# Nanobody variants against a Bacillales DUF4440 domain-containing protein

The target is a DUF4440 domain-containing protein from Bacillales.

Target sequence: MDETIIIACEERLRSAMLSSNVEVLDELIADDLIFVNQFGQILSKEIDLEAHRSGNLKITEIDILDQRIRLFDMLAVTVTRVTLTGIFGTPFEGEFCYTRVWECRIGKWKIVSGHCSSVA

Starting nanobody, numbered sequentially along the chain: QVQLQESGGGLVQAGGSLRLSCAASGSTLIPDVMGWYRQAPGKLRELVAAIFDDGSTKYADSVKGRFTISRDNAKNTVYLQMNSLKAEDTAVYYCNAQNNLLSISLDYWGQGTQVTVSS

A model of the two together, with the target as the first chain:
Amino acid sequence: MDETIIIACEERLRSAMLSSNVEVLDELIADDLIFVNQFGQILSKEIDLEAHRSGNLKITEIDILDQRIRLFDMLAVTVTRVTLTGIFGTPFEGEFCYTRVWECRIGKWKIVSGHCSSVA
Amino acid sequence: QVQLQESGGGLVQAGGSLRLSCAASGSTLIPDVMGWYRQAPGKLRELVAAIFDDGSTKYADSVKGRFTISRDNAKNTVYLQMNSLKAEDTAVYYCNAQNNLLSISLDYWGQGTQVTVSS
């Protein structure tokens, strides 16, 4: 498996985030996602989907500054540093770094875990 | 921009009580979690109490039974009722609010309010 497939997955995700395309986001994010906050709570993908669906989260610009990909057999880890512009209740702008774990499931790549950090 | 405005700090005798308030302004979005942290001189900042959007709470062991966190989602305000205060509770108390999503994770901090407990 080469990086080209994972780059395409990350770009498909980027496009869906920009358009709040909940159908594509739902396809790209695994139902058994493990995503935790600072308090160790496991958060479901539905919270993320609802933020897009409701219009509370609207990302208007995602510029990739750097992207690193590490490939395994049926897994890939990406680290994508970006600048973002958008609205999440109120306007925000800044630099963020995403770690995502992608797993190949029956020929489809899905996000099974991740983390988003703002970069000071 | 979201701003957190803290109030209610001050000087109090040991055994006394204080009530801290923190209002989040600049957004109508209800934070997933709001909470209080404190930092005493020469120590790391530590969690005091957190309250989640479902009403569940978490407390540091050192404050359980003495402190109560609550929130008013309509006002985006979190409160910390501090009873039976001890000298070791002396610290700057910081309000924190967070929204944590796979798509974006944002957190906000207040500027801090001093709580001083005299013996």

All structures and binding outcomes here are computed predictions, and none is measured experimentally.

1. Replacing asparagine 99 with tyrosine and isoleucine 104 with valine, both in the binder's CDR3, gives a candidate that ranks higher and becomes the template for further changes. Tyr99 still meets target Phe88, now with an aromatic ring. The shorter Val104 gives up target Phe88 but keeps Leu57, Phe92 and Phe96. Ring-to-ring packing may contribute, though neither replacement is tested alone.

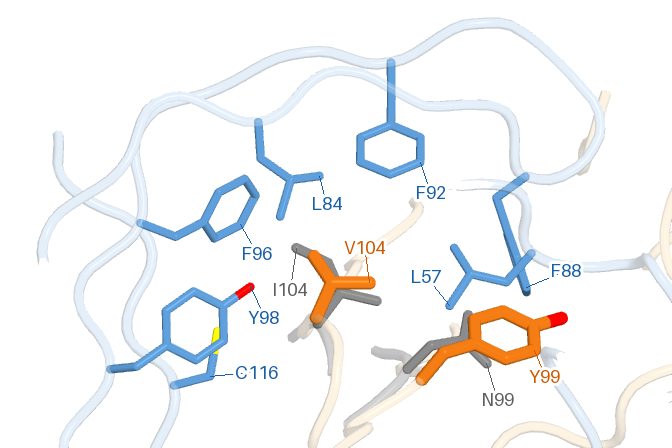
Asparagine 99 to tyrosine and isoleucine 104 to valine near target Phe88, Phe92 and Phe96, with old side chains gray, new ones orange and target residues blue. Here and below, any dashes link polar atoms that lie close in one sampled model; the description keeps to bonds found in a majority of the models.

2. Leucine 29 to serine in CDR1, with valine 104 to isoleucine, is expected to hurt. Ser29 hydrogen-bonds to target Asn56 and stays against Phe88, but loses Ala51. Ile104 has the same partners as valine, so lost nonpolar surface at position 29 is a possible cause.

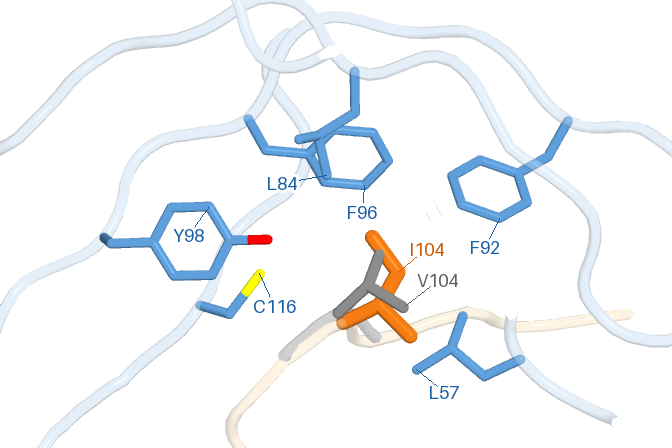
Valine 104 to isoleucine near target Leu57, Phe92 and Phe96.

3. Leucine 102 to isoleucine and serine 105 to asparagine, in CDR3, leave the ranking about level, and the template stays. Ile102 trades target Ile29 and Ile111 for Leu33 and Lys45, keeping Phe35 and Asp48. Asn105 lies against target Cys116, as serine does.

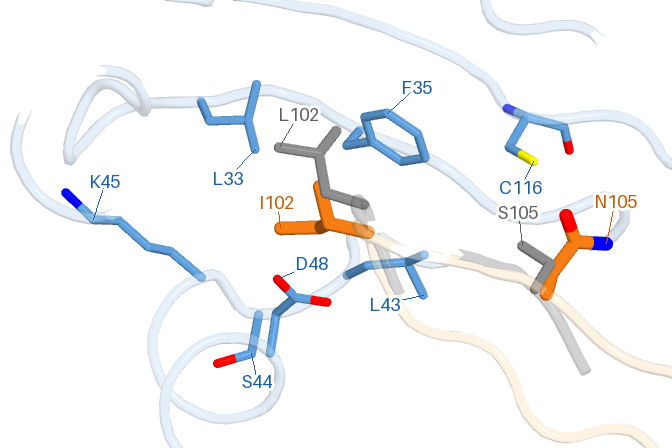
Leucine 102 to isoleucine and serine 105 to asparagine near target Leu33, Phe35 and Cys116.

4. With proline 31 to phenylalanine in CDR1 and leucine 102 to isoleucine, the candidate is more likely to bind, by the model, and becomes the template. Ile102 sits against target Leu33, Phe35, Leu43 and Lys45 and retains the backbone hydrogen bond to Asp48. Phe31 has no stable target contact, but nearby binder Gly26 and Thr28 gain backbone hydrogen bonds to target Thr90 and Gly89, respectively. Since Ile102 also appears in the neutral third candidate, an indirect effect on CDR1 shape is plausible but unproven.

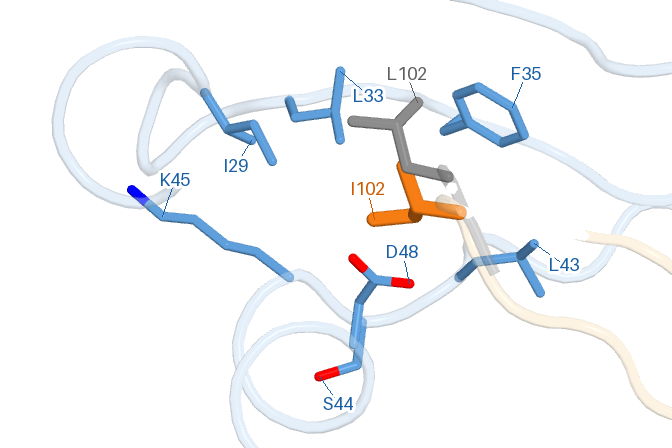
Leucine 102 to isoleucine near target Leu33, Phe35, Leu43 and Lys45.

5. Serine 27 to arginine in CDR1 and tyrosine 99 to isoleucine are computed to be strongly unfavorable together. Ser27 only grazes the target's Phe88–Thr90 loop, and Arg27 finds no lasting partner. Ile99 still meets target Phe88, but the hydrogen bonds from binder Gly26 and Thr28 disappear, suggesting a poorer fit against that loop.

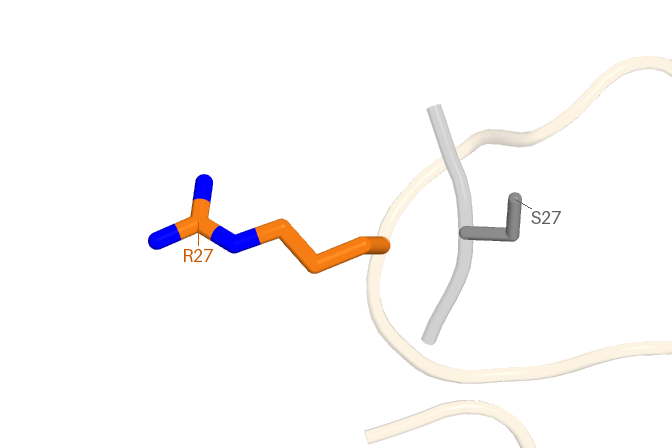
Serine 27 to arginine, with the old binder overlaid on the new pose and no target residue close enough to draw.

6. Isoleucine 102 to methionine with serine 105 to leucine ranks about the same and is not adopted. Flexible, nonpolar Met102 keeps isoleucine's partners, while Leu105 spreads over target Phe96, Cys116, Ser117 and Ser118. Binder Leu47 and Ala50 lose target Phe39, which may offset the added contact.

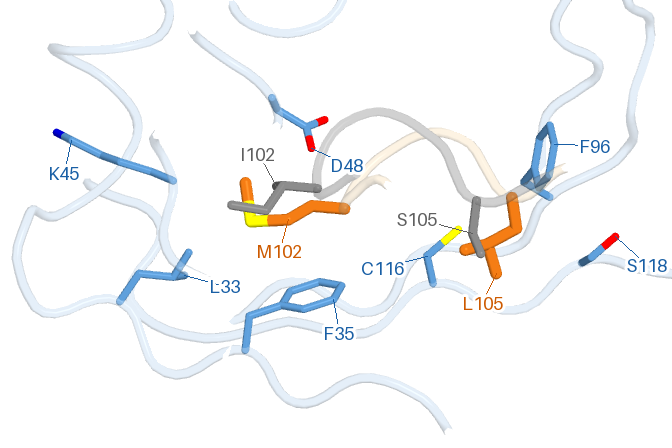
Isoleucine 102 to methionine and serine 105 to leucine near target Phe35, Phe96 and Cys116.

7. The candidate carrying leucine 101 to lysine and serine 105 to threonine, both in CDR3, ranks lower. Lys101 keeps target Phe88 and exchanges Ala51 for Ile47, while Thr105 remains at the margin. Placing a charge among nonpolar neighbors may be the cost.

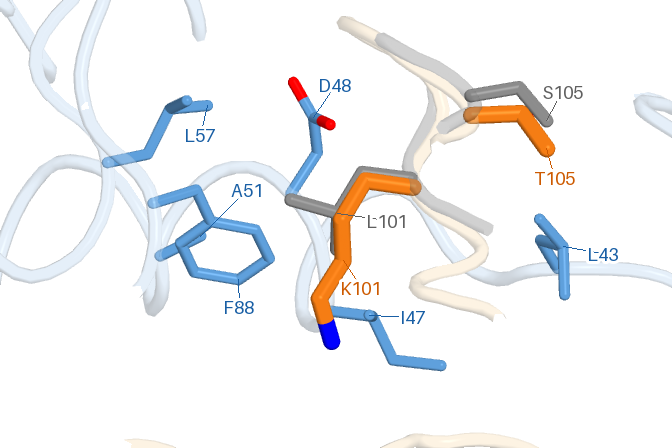
Leucine 101 to lysine and serine 105 to threonine, with target Ile47, Ala51 and Phe88.

8. Tyrosine 99 to asparagine plus serine 103 to threonine in CDR3 is expected to hurt greatly. The Ser103 hydroxyl hydrogen-bonds to target Asp48 and His52; branched Thr103 keeps the Asp48 bond and reaches target Met17, but loses the His52 bond. Asn99 meets target Phe88 without a ring. Either change could be responsible.

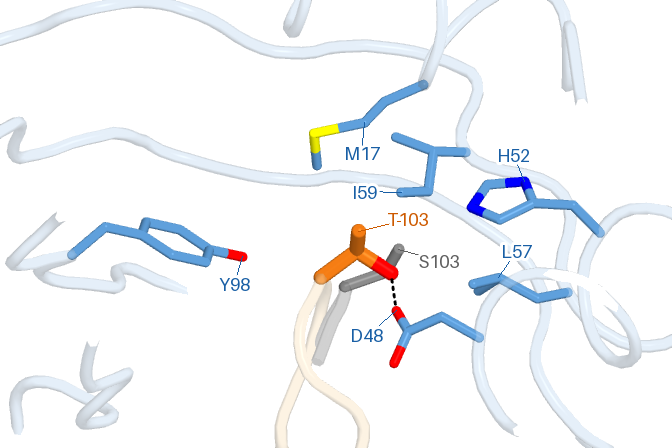
Serine 103 to threonine near target Met17, Asp48 and His52.

9. Phenylalanine 52 to aspartate in CDR2 and leucine 101 to glutamate make binding less likely, by the model. Asp52 loses the ring's contacts with target Phe39 and Gln41, and binder Val33, Leu47 and Ala50 also leave Phe39. Glu101 hydrogen-bonds to the backbone of target Asp48 but brings like charges together. Lost packing and repulsion may both contribute.

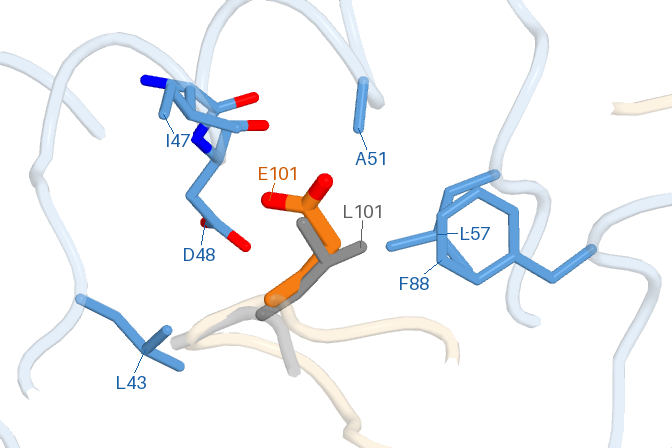
Leucine 101 to glutamate near target Ile47, Asp48 and Phe88.

10. Serine 105 to alanine with leucine 106 to methionine, in CDR3, is computed to be unfavorable. Ala105 only brushes the target, while Met106 keeps target Phe92 but shifts from Phe96 to Phe88. Binder Asn100 also loses target Asn37 and Leu43, so the loop may be seated less well.

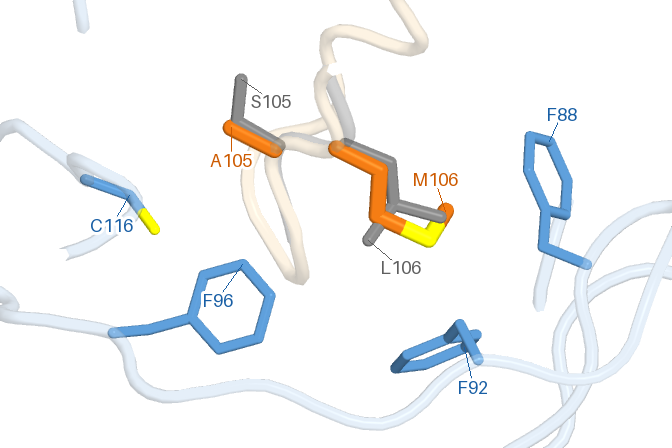
Serine 105 to alanine and leucine 106 to methionine near target Phe88, Phe92 and Phe96.

11. Tyrosine 99 to tryptophan and serine 103 to glutamine lower the ranking. Trp99 stays against target Phe88, and Gln103 preserves serine's hydrogen bonds while reaching target Met17. These local contacts do not explain the decline, although binder Gly26 and Thr28 lose their backbone bonds to the target.

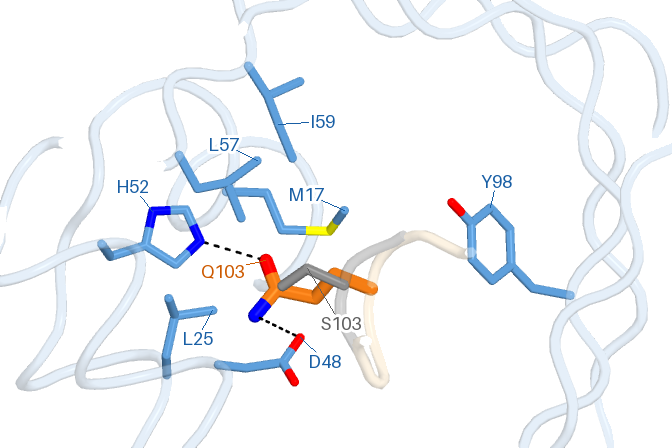
Serine 103 to glutamine near target Met17, Asp48 and His52.

12. Tyrosine 99 to phenylalanine with leucine 106 to valine ranks far lower. Phe99 lacks the hydroxyl but keeps target Phe88, whereas the shorter Val106 holds target Phe92 and loses Phe96. The bonds from binder Gly26 and Thr28 vanish again. Reduced reach at 106 may matter; no target contact shows a role for the tyrosine hydroxyl.

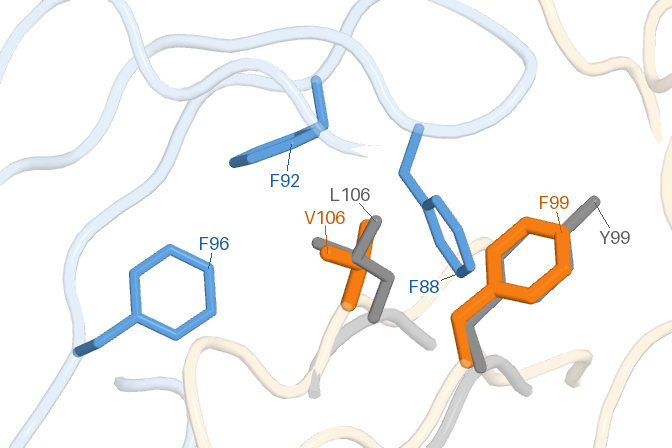
Tyrosine 99 to phenylalanine and leucine 106 to valine near target Phe88, Phe92 and Phe96.

13. After asparagine 100 to valine and tyrosine 108 to leucine, both in CDR3, the model finds binding far less likely. In the template, Asn100 hydrogen-bonds to target Asn37 and touches Leu43, while Tyr108 skims target Thr90 and Phe92. Valine's side chain cannot form that bond, but the candidate cannot be placed reliably, so its contacts are unknown.

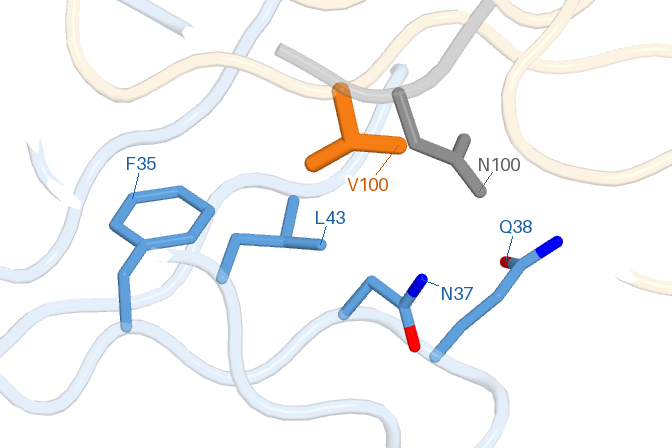
Asparagine 100 to valine, with target Asn37, Gln38 and Leu43.

14. Glycine 26 to arginine in CDR1 and serine 103 to lysine are together expected to hurt severely. Arg26 retains the backbone bond to target Thr90. Lys103 forms a salt bridge with target Asp48, but loses the backbone bond to it and the hydrogen bond to His52. Charge pairing apparently cannot substitute for serine's geometry here.

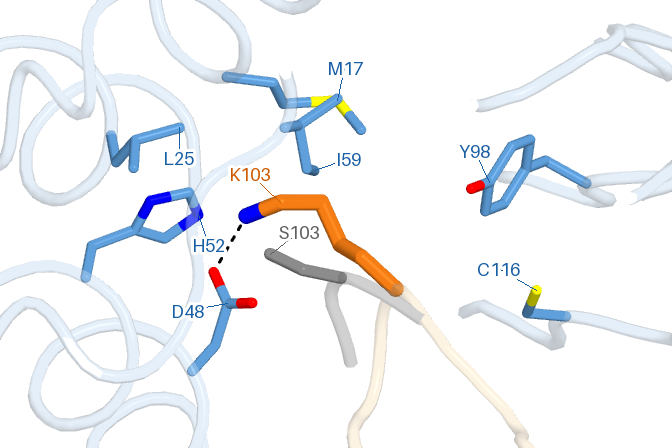
Serine 103 to lysine near target Asp48, His52 and Tyr98.

15. Tyrosine 99 to valine and isoleucine 102 to valine produce a much lower ranking. Val99 still touches target Phe88, and Val102 keeps its partners except target Lys45. CDR1 loses its backbone bonds to target Gly89 and Thr90 and its contact with Asn56, suggesting effects beyond the smaller side chains.

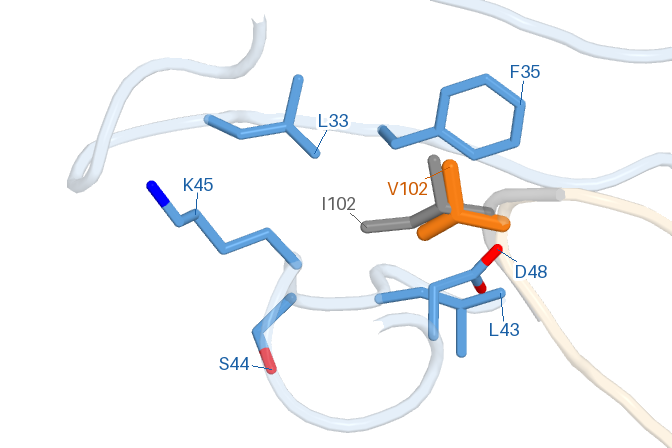
Isoleucine 102 to valine near target Leu33, Phe35 and Lys45.

16. Lysine 58 to arginine in CDR2, paired with serine 103 to leucine, is computed to be unfavorable. Either residue at 58 makes only glancing contact with target Phe39. Leu103 keeps the backbone bonds and reaches target Leu13 and Met17, but its side chain cannot hydrogen-bond to target Asp48 or His52, which is the likelier cost.

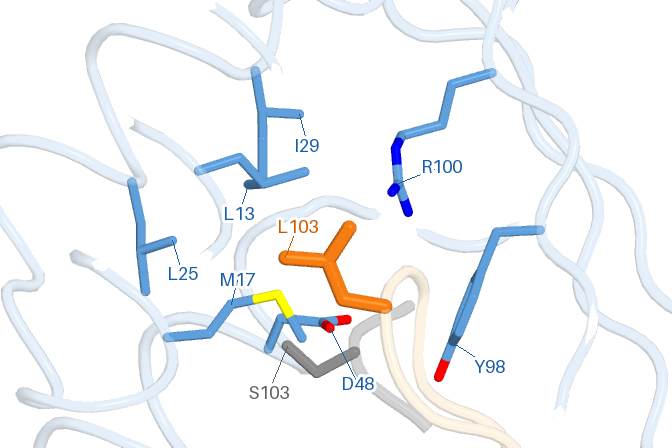
Serine 103 to leucine near target Leu13, Met17 and Asp48.

17. Isoleucine 102 to glycine with serine 103 to glycine ranks far below the template. The model settles on no dependable arrangement of the complex. The replacements remove both the nonpolar side chain facing target Phe35 and the hydroxyl facing target Asp48 and His52, and probably loosen the loop.

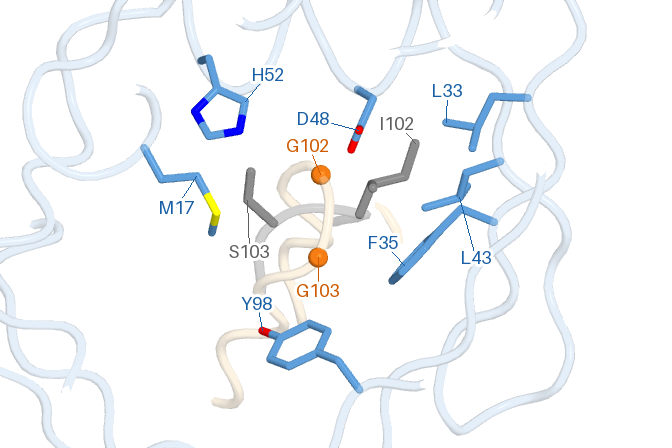
Isoleucine 102 and serine 103 to glycine, with target Phe35, Asp48 and His52.

18. Leucine 29 to threonine and serine 103 to phenylalanine make the candidate much less likely to bind, by the model. Thr29 keeps target Phe88 but loses Asn56 and Gly89. Phe103 reaches target Leu13, Met17, Leu25 and Ile29, yet forfeits serine's side-chain hydrogen bonds, and binder Asn100 loses target Asn37. The extra nonpolar contact seems not to repay these losses.

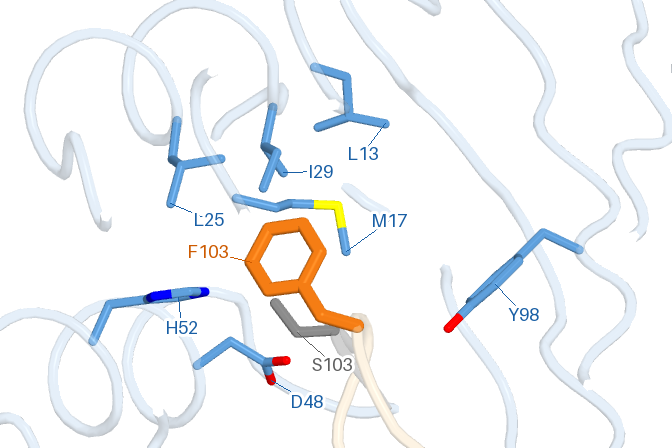
Serine 103 to phenylalanine near target Met17, Leu25, Asp48 and His52.

The best design is candidate 4, which ranks far above the start. It carries proline 31 to phenylalanine, asparagine 99 to tyrosine, leucine 102 to isoleucine and isoleucine 104 to valine, and its interface is predicted with confidence.

Final sequence: QVQLQESGGGLVQAGGSLRLSCAASGSTLIFDVMGWYRQAPGKLRELVAAIFDDGSTKYADSVKGRFTISRDNAKNTVYLQMNSLKAEDTAVYYCNAQYNLISVSLDYWGQGTQVTVSS

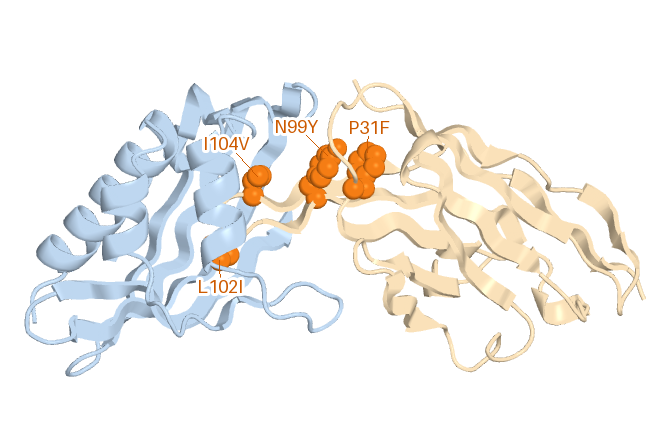
The final complex, with the target pale blue, the binder pale orange and side chains that differ from the start as orange spheres.

The predictions favor an interface carried by binder positions 99–104 and 106, although paired replacements make each preference an inference. Tyrosine is favored at 99, beside target Phe88, and asparagine at 100, bonded to target Asn37. Position 102 suits a sizeable nonpolar residue such as isoleucine or methionine. Position 103 suits serine, whose small hydroxyl links target Asp48 and His52; every candidate replacing it ranks lower. Binder Leu101, Val104 and Leu106 supply aliphatic surface for target Phe88, Phe92 and Phe96, while added contact at 105 brings no evident gain.

Outside CDR3, the predictions favor keeping binder Phe52 against target Phe39, and binder Leu29 and the CDR1 backbone against the target's Phe88–Thr90 loop. They argue against charges at 52 or 101, bulk at 103, a shorter side chain at 106, and glycines at 102 and 103 together.